The target was an isochorismatase-like domain-containing protein from Desulfitibacter.

Target sequence: MIIVNCINKYFDLNGEKYLGNNCQQVIRNIREKLIIARKVGNPVIYVNDGMPQPKTKRQKFNNAVKEELELLAGESVIYTDTISSFYNTSLEMELDRKNINEIILVGAHTNTTIFFTAVEARIRGLSVIAFEECIISNDKIAHAVFINQMVKNHGIEVF

Starting nanobody, numbered sequentially along its chain: QVQLQESGGGLVEAGGSLRLSCLGSGLISNINRTGWFRQAPGKEREFVASILWFDPRTNYADSVKGRFTISRDNAKNTVYLQMSSLKPEDTAVYYCAGRLSRRNYVWGQGTQVTVSS

Co-folded model of the target and the binder:
């Protein structure tokens, strides 16, 4: 399971780029899957576009993982400065080392980091699963359009 | 490596019930989906049912919908197929399959189910 940008910046009411009222339900939906994934030993990797070393209280808040999705010991965090979770990161190496051939993507944003990561995983020969209730965008039209693109043109299973 | 072992096959009268089990071992944590397929003599292997390991979503073939129920026990790494209202047409070797990727499966050895009239 790859948890993308589930940080307070996007998912907390007080976050500087809050995604709106659906965030609470999306976090609950992700948490339900995360609890089960941990019980069965499915690998969990976090990918965040935030600062690795925030300095101010405000930066620390915005870059923190949403409390309901608290990181456990042994779970990896990858920081990215692009809309690709693979570009200039350890993600491909970590997936290879763990013998992962199929990924589950949850988080934000449907039309940016989720979409680009999903397509790049497909290019690398990985299978991709997403859940519509576990991905979100600030743009409802782009959310619908990019889910349709994932399914129809990229062989991504969206449930 | 993921290894799958089926059990629970046998001979049953029409209208009867059987429960198949699929025990997973090895790198089972890398499998997101497990399912059942069957192959009758002289026929191609066909999909029966599938379930996700961490989500309640299930899929059924139309021919078994309402008669078969797939479930999981995550603590035992086991997937079950409860078969009810069995018909002679359900006679087949039943295979457990774990999906490694969209086009790549790991298969068990199979268990024979025979439904007598």
């Amino acid at each position: 399971m790859i948890i993308v940008n589930c940080i307070n910046k996007y998912f907390d009411l007080n976050g500087e780029k809050y995604l709106g009222n659906n965030c609470q339900q999306v976090i609950r939906n992700i948490r339900e899957k995360l609890i089960i994934a941990r019980k069965v030993g499915n690998p969990v990797i976090y990918v965040n576009d935030g600062m690795p070393q925030p300095k101010t209280k405000r930066q620390k808040f915005n870059n923190a993982v949403k409390e309901e999705l608290e990181l456990l010991a042994g779970e990896s965090v990858i920081y990215t400065d692009t809309i690709s979770s693979f570009y200039n990161t350890s993600l491909e190496m970590e997936l290879d080392r763990k013998n992962i051939n199929e990924i589950i993507l949850v988080g934000a944003h449907t039309n940016t980091t989720i979409f680009f990561t999903a397509v790049e995983a497909r290019i690398r020969g990985l299978s991709v699963i997403a859940f519509e209730e576990c991905i979100i965008s600030n743009d409802k039209i782009a959310h619908a359009v990019f889910i349709n693109q994932m399914v129809k043109n990229h062989g991504i299973e969206v449930f | 490596q993921v290894q799958l072992q089926e059990s629970g096959g046998g001979l049953v009268e029409a209208g009867g019930s059987l429960r198949l089990s699929c025990l997973g071992s090895g790198l089972i944590s890398n499998i997101n989906r497990t399912g059942w397929f069957r192959q009758a003599p002289g026929k191609e292997r066909e999909f029966v049912a599938s379930i996700l390991w961490f989500d309640p979503r299930t899929n059924y073939a139309d021919s078994v919908k309402g008669r078969f129920t797939i479930s999981r026990d995550n603590a035992k790494n086991t997937v079950y197929l409860q078969m009810s209202s069995l018909k002679p047409e359900d006679t087949a070797v039943y295979y457990c399959a774990g999906r490694l990727s969209r086009r790549n499966y790991v298969w068990g050895q199979g268990t024979q189910v025979t439904v007598s009239s």

Every structure and binding effect you will hear about was computed, and confirming any of them would take experiments.

## Trial 1: p.Ser101Lys

With p.Ser101Lys, in the binder's CDR3, the nanobody was predicted to associate with the target far less readily than the baseline, our starting design. The serine had only brushed the target's Asn101, Glu102 and Ser127. You might have expected a lysine to welcome a nearby glutamate, but the variant had no reliable bound arrangement, so we could not see what it did there.

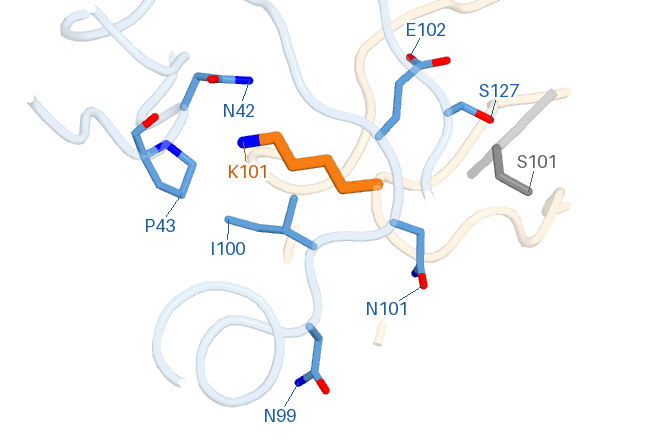
The p.Ser101Lys variant is laid onto the baseline pose near target Asn101, Glu102 and Ser127, with the old side chain gray, the new one orange and target residues blue. These views use one predicted model apiece and draw its polar contacts as dashes; some don't hold up in repeat predictions, and the text doesn't count them.

## Trial 2: p.Ser101Gly

With p.Ser101Gly, predicted affinity stayed about where it was, and we kept the baseline. Glycine still grazed the target's Asn101 and Ser127, though no longer Glu102, and the binder's Arg102 stopped resting against target Gly155. Apparently neither that packing nor the serine hydroxyl was essential.

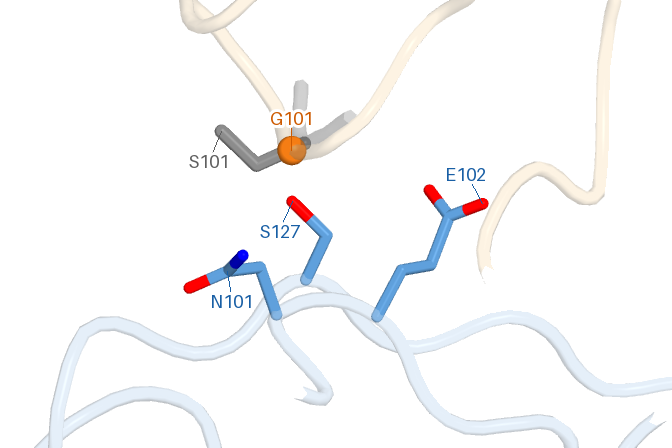
Here is p.Ser101Gly with target Asn101, Glu102 and Ser127.

## Trial 3: p.Leu100Gln and p.Arg102Trp

The CDR3 pair p.Leu100Gln and p.Arg102Trp was expected to come out behind the baseline if tested. The leucine had lightly touched target Asn101 and Glu102. The arginine had done more, hydrogen bonding through its own backbone to target Ser127 and also to the backbone of Gly155. A rigid tryptophan might struggle to copy that reach, but without a dependable pose we could blame neither mutation individually.

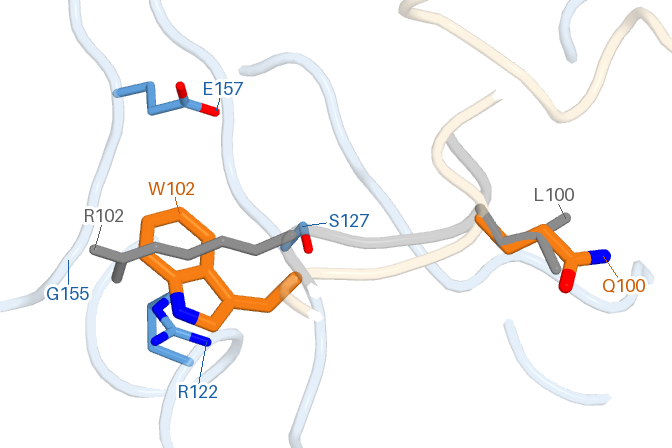
Here are p.Arg102Trp and p.Leu100Gln with target Arg122, Ser127, Gly155 and Glu157.

## Trial 4: p.Leu100Thr

The p.Leu100Thr variant was modelled as associating much less readily than the baseline. It gave no trustworthy pose, and the leucine's faint contacts with the target hardly explained so large a drop. Perhaps this hydrophobic side chain helped shape CDR3 in a way that a smaller, polar threonine could not.

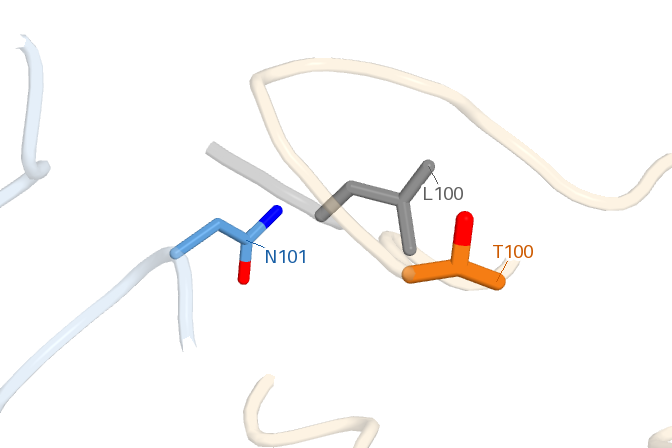
This view shows p.Leu100Thr beside target Asn101.

## Trial 5: p.Arg102Leu

With p.Arg102Leu alone, computed affinity decreased, and the binder's placement became uncertain. The arginine had sat near the target's Arg122, so removing its positive charge might have looked helpful. But a leucine side chain cannot donate a hydrogen bond to the backbone of target Gly155, and that loss may have outweighed any relief from repulsion.

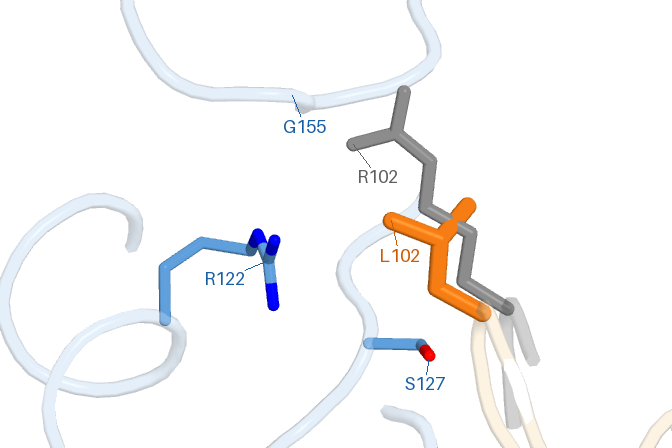
This view shows p.Arg102Leu with target Arg122, Ser127 and Gly155.

## Trial 6: p.Ser29Leu and p.Ser101Met

Together, p.Ser29Leu in CDR1 and p.Ser101Met in CDR3 were predicted to finish far behind the baseline. The binder's Ser29 had nestled against a target loop, hydrogen bonding to the backbone of Gly41 and, through its own backbone, to Asn42. Both mutations put a larger, greasy side chain beside polar groups. Crowding was plausible at either site, but no convincing pose emerged to tell us.

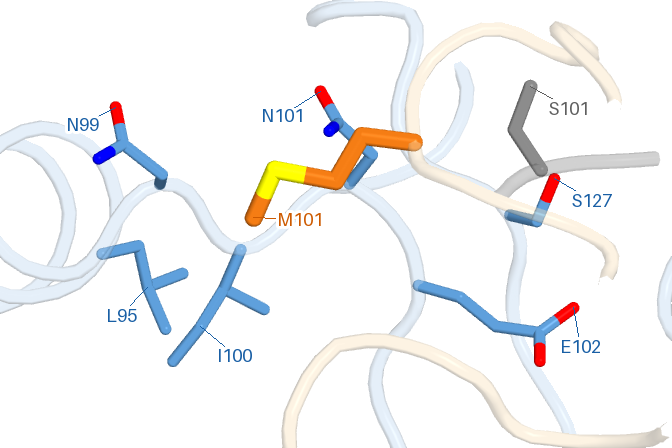
The p.Ser101Met side chain is overlaid on the baseline pose near target Asn99, Ile100, Asn101 and Glu102.

## Trial 7: p.Arg33Gly and p.Arg99Ser

The variant carrying p.Arg33Gly in CDR1 and p.Arg99Ser in CDR3 was computed to associate far less readily than the baseline. The binder's Arg33 had formed a salt bridge with target Glu157 and leaned on Phe159, while its Arg99 had bridged to Glu102 and Glu157. Glycine and serine offered neither charge nor reach, and no clear pose remained. This suggested that the target's acidic patch needed a positive partner, without telling us which arginine mattered more.

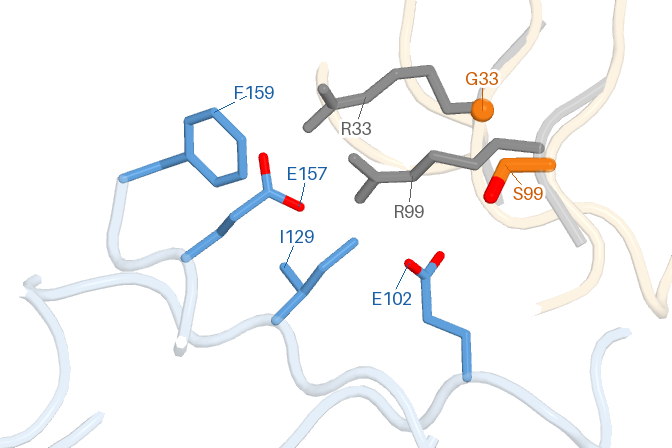
The mutations p.Arg99Ser and p.Arg33Gly are overlaid on the baseline pose with target Glu102, Glu157 and Phe159.

## Trial 8: p.Ser101Tyr

With p.Ser101Tyr, predicted affinity fell sharply. A bulky ring replaced a serine that had only skimmed target Asn101, Glu102 and Ser127, and the model could not place the binder with confidence. The ring may simply have been too much for that spot in this design.

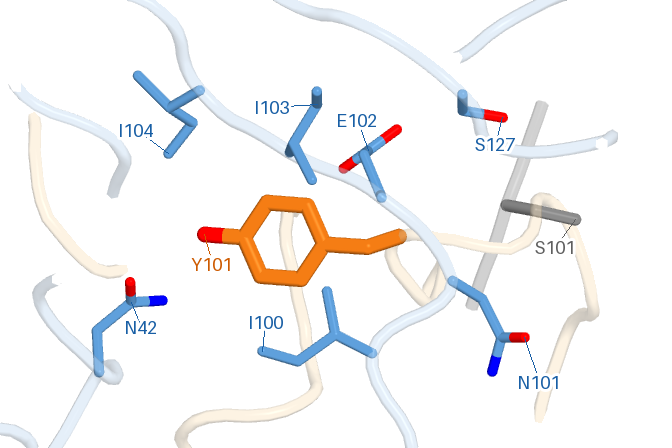
The p.Ser101Tyr variant is laid onto the baseline pose near target Asn42, Asn101, Glu102 and Ser127.

## Trial 9: p.Phe54Tyr

If tested, p.Phe54Tyr in CDR2 was expected to trail the baseline. The phenylalanine had lain against the target's Ile36, Ile104 and Phe131, a hydrophobic patch spanning a helix and neighbouring strands. Tyrosine added a hydroxyl, which is costly to bury without a hydrogen-bonding partner. That was a reasonable explanation, although the variant had no reliable pose to support it.

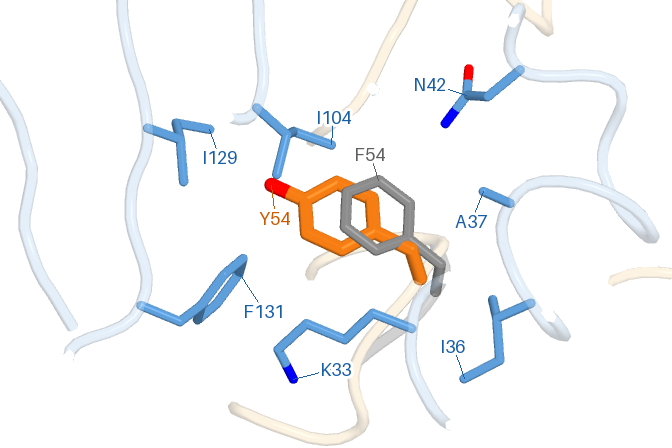
Here is p.Phe54Tyr among target Ile36, Ala37, Ile104 and Phe131.

## Trial 10: p.Ser101Ala and p.Arg102Leu

With both p.Ser101Ala and p.Arg102Leu, the nanobody was predicted to associate far less readily than the baseline. Again the arginine's side-chain hydrogen bonding was removed, and again the pose was uncertain. The drop exceeded that for p.Arg102Leu alone, hinting that alanine added a cost. Since glycine had been tolerated at that position, the serine's light contacts did not explain why.

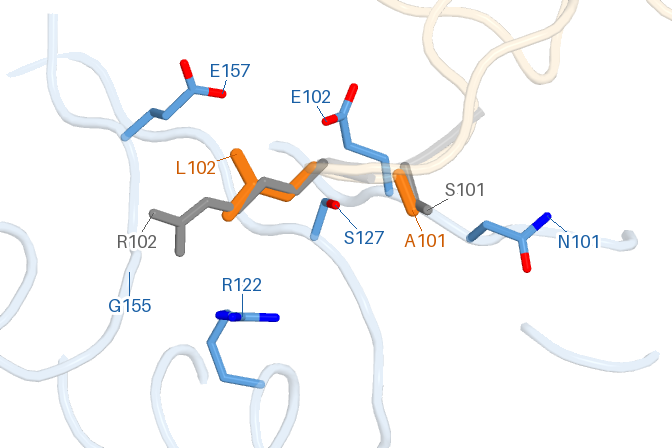
Here are p.Arg102Leu and p.Ser101Ala with target Asn101, Glu102, Arg122, Ser127 and Gly155.

## Trial 11: p.Phe54Leu and p.Ser101Lys

With p.Phe54Leu and p.Ser101Lys together, predicted affinity increased, and this became the new baseline. Leucine kept the packing against target Ile36 and Ile104, gave up Phe131 and picked up Ala37 on the helix. The lysine lay against target Asn101 without forming a salt bridge, and the binder's Arg102 lost its packing against Gly155.

Now, remember that this same lysine had fared very badly alone. Adding the leucine reversed that, perhaps because a smaller, flexible hydrophobe let the binder settle differently. We never saw the leucine by itself, so we could not say whether the lysine now helped or was merely tolerated.

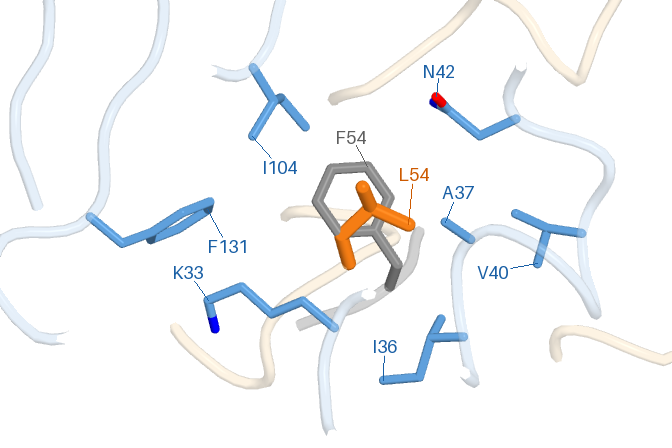
This view shows p.Phe54Leu among target Ile36, Ala37, Ile104 and Phe131.

## Trial 12: p.Leu27Ile

The CDR1 mutation p.Leu27Ile was predicted to come out about level with the new baseline, and it was not carried forward. Leucine had just grazed target Asn99, and isoleucine made no lasting contact. A swap between similar side chains at the rim evidently mattered little.

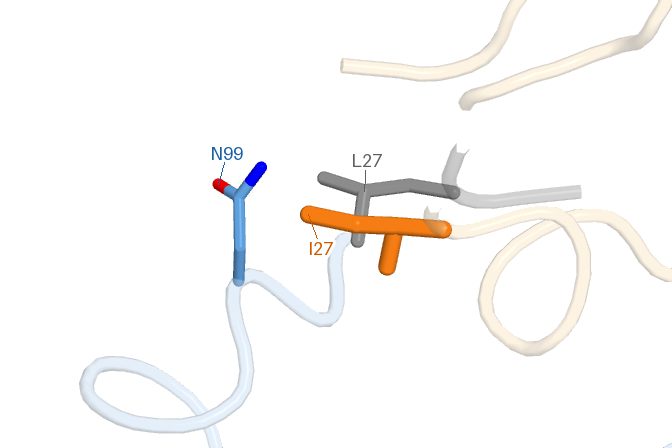
This view shows p.Leu27Ile near target Asn99.

## Trial 13: p.Leu52Ile and p.Asp55Ser

The CDR2 variant with p.Leu52Ile and p.Asp55Ser was modelled as associating much less readily than the baseline. The binder's Leu52 had rested on target Phe131 and Phe159. Its Asp55 had made a salt bridge with target Lys33 and touched Phe131, despite lying near the like-charged Glu133. Serine removed the charge and isoleucine moved the side-chain branch closer to the backbone. Either could have hurt, and there was no dependable pose to separate them.

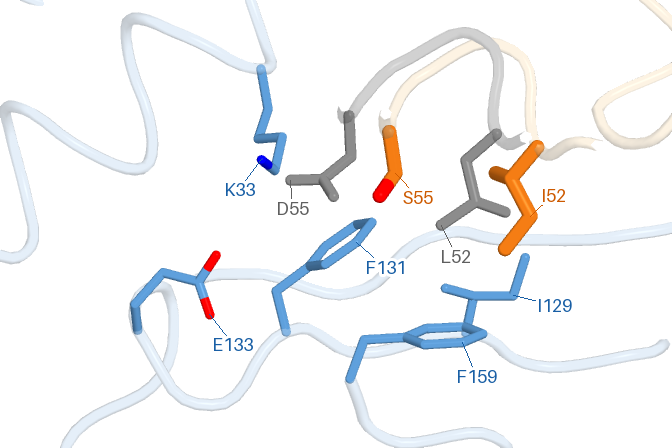
Here are p.Asp55Ser and p.Leu52Ile with target Lys33, Phe131, Glu133 and Phe159.

## Trial 14: p.Arg103Asp

With p.Arg103Asp in CDR3, computed affinity rose, and the mutation joined the baseline. Neither residue made steady contact with the target, so contacts did not explain the gain. One possibility was that an acid following the binder's Lys101 and Arg102 steadied a very positive loop.

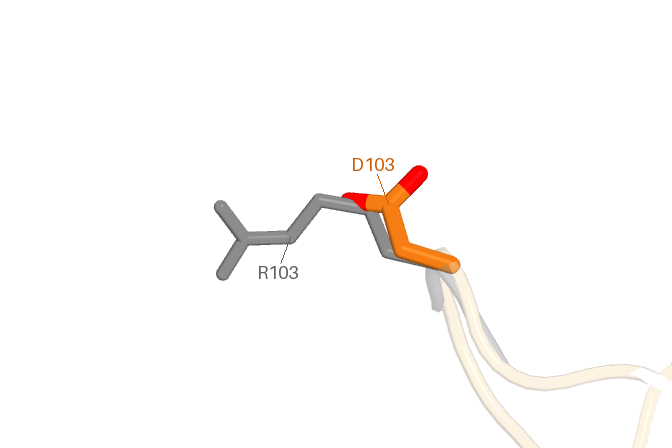
Here is p.Arg103Asp, with no target residue close enough to be drawn.

## Trial 15: p.Ser29Gly

If tested, p.Ser29Gly was expected to come out ahead of the baseline, so we carried it forward too. Glycine gave up the serine's hydrogen bond and packing with target Gly41, keeping only the backbone hydrogen bond to Asn42. So a design could lose contacts and still improve. Glycine's backbone freedom may have let CDR1 sit more comfortably against the target's loop.

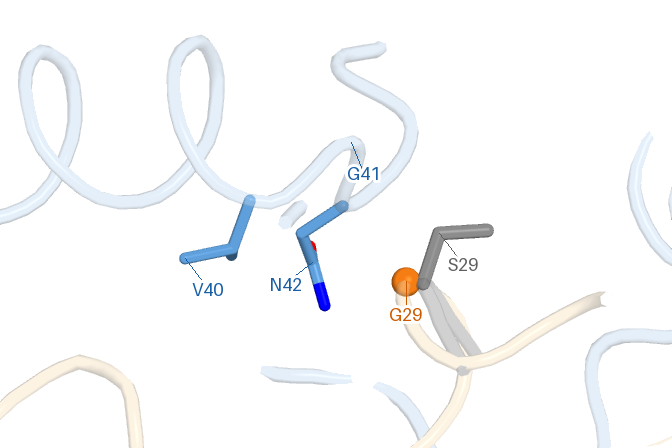
This view shows p.Ser29Gly beside target Val40, Gly41 and Asn42.

## Trial 16: p.Arg57Tyr

The CDR2 variant p.Arg57Tyr was predicted to associate less readily than the baseline, which we kept. Arginine had formed a salt bridge with target Glu133 and lain against Phe159, while sitting near the like-charged Lys33. Tyrosine packed against both Phe131 and Phe159, and the binder's Leu54 also reached Phe131. Yet the extra packing and the relief from repulsion apparently did not repay the lost salt bridge.

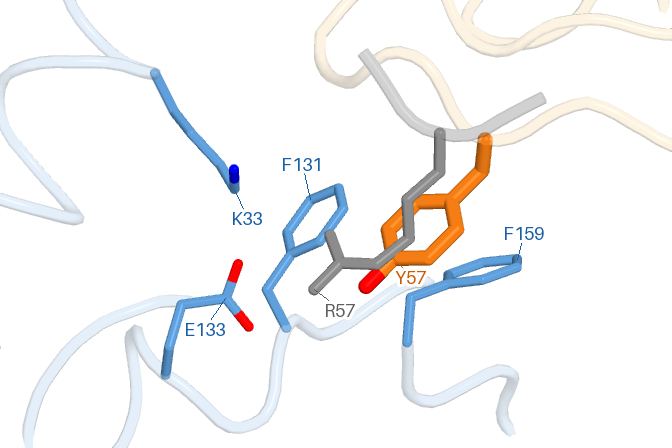
This view shows p.Arg57Tyr with target Lys33, Phe131, Glu133 and Phe159.

## Trial 17: p.Leu52Val

With p.Leu52Val, predicted affinity dropped steeply, and the baseline stood. The shorter valine still touched target Phe159 but no longer Phe131. Elsewhere, the binder's Leu54 gained a backbone hydrogen bond to target Lys33, and its Arg57 was no longer close to that lysine, but these shifts did not compensate. Leucine's length and shape seemed to matter, which also fitted the earlier result involving isoleucine.

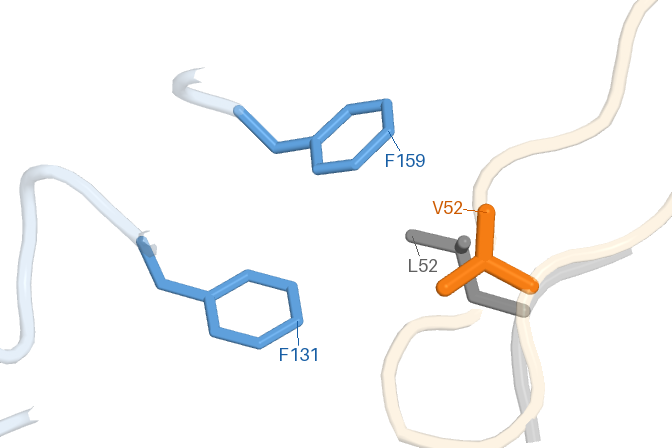
Here is p.Leu52Val with target Phe131 and Phe159.

## What the predictions favored

The best design overall came from trial 15 and carried p.Ser29Gly, p.Phe54Leu, p.Ser101Lys and p.Arg103Asp. It was predicted to bind far better than the starting nanobody, with moderate confidence in the modelled interface.

Final sequence: QVQLQESGGGLVEAGGSLRLSCLGSGLIGNINRTGWFRQAPGKEREFVASILWLDPRTNYADSVKGRFTISRDNAKNTVYLQMSSLKPEDTAVYYCAGRLKRDNYVWGQGTQVTVSS

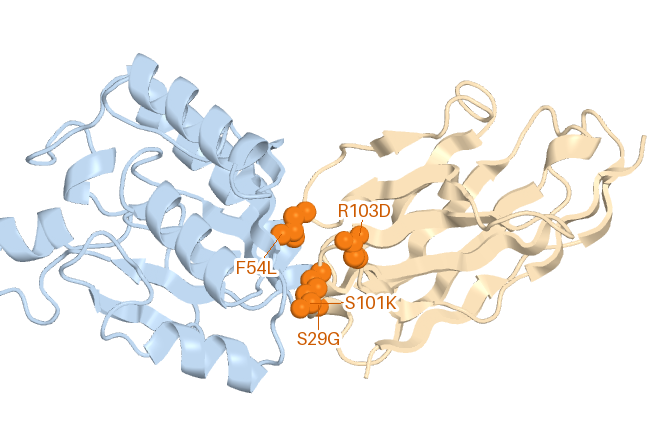
The whole final complex shows the target in pale blue, the binder in pale orange and the side chains that differ from the start as orange spheres.

So what did this target want? The predictions favored leucines on its hydrophobic surface: binder Leu52 across target Phe131 and Phe159, and binder Leu54 against Ile36, Ala37 and Ile104. Around them, they favored matched charges, with binder Arg33 and Arg99 facing target Glu157 and Glu102, Arg57 facing Glu133, and Asp55 facing Lys33. Of those, only Arg57 was changed on its own.

In CDR1, they favored glycine at binder position 29, beside the hydrogen bonds from Asn30 and Asn32, which were never varied. In CDR3, they favored keeping Leu100, keeping Arg102 for its hydrogen bond to the target backbone, and placing aspartate at 103. Lysine at 101 was favored only in company with Leu54.

Finally, the predictions argued against shortening the binder's Leu52, putting tyrosine at 54 or 101, and trading a salt bridge or a side-chain hydrogen bond at 57 or 102 for hydrophobic bulk, even where a like charge sat nearby.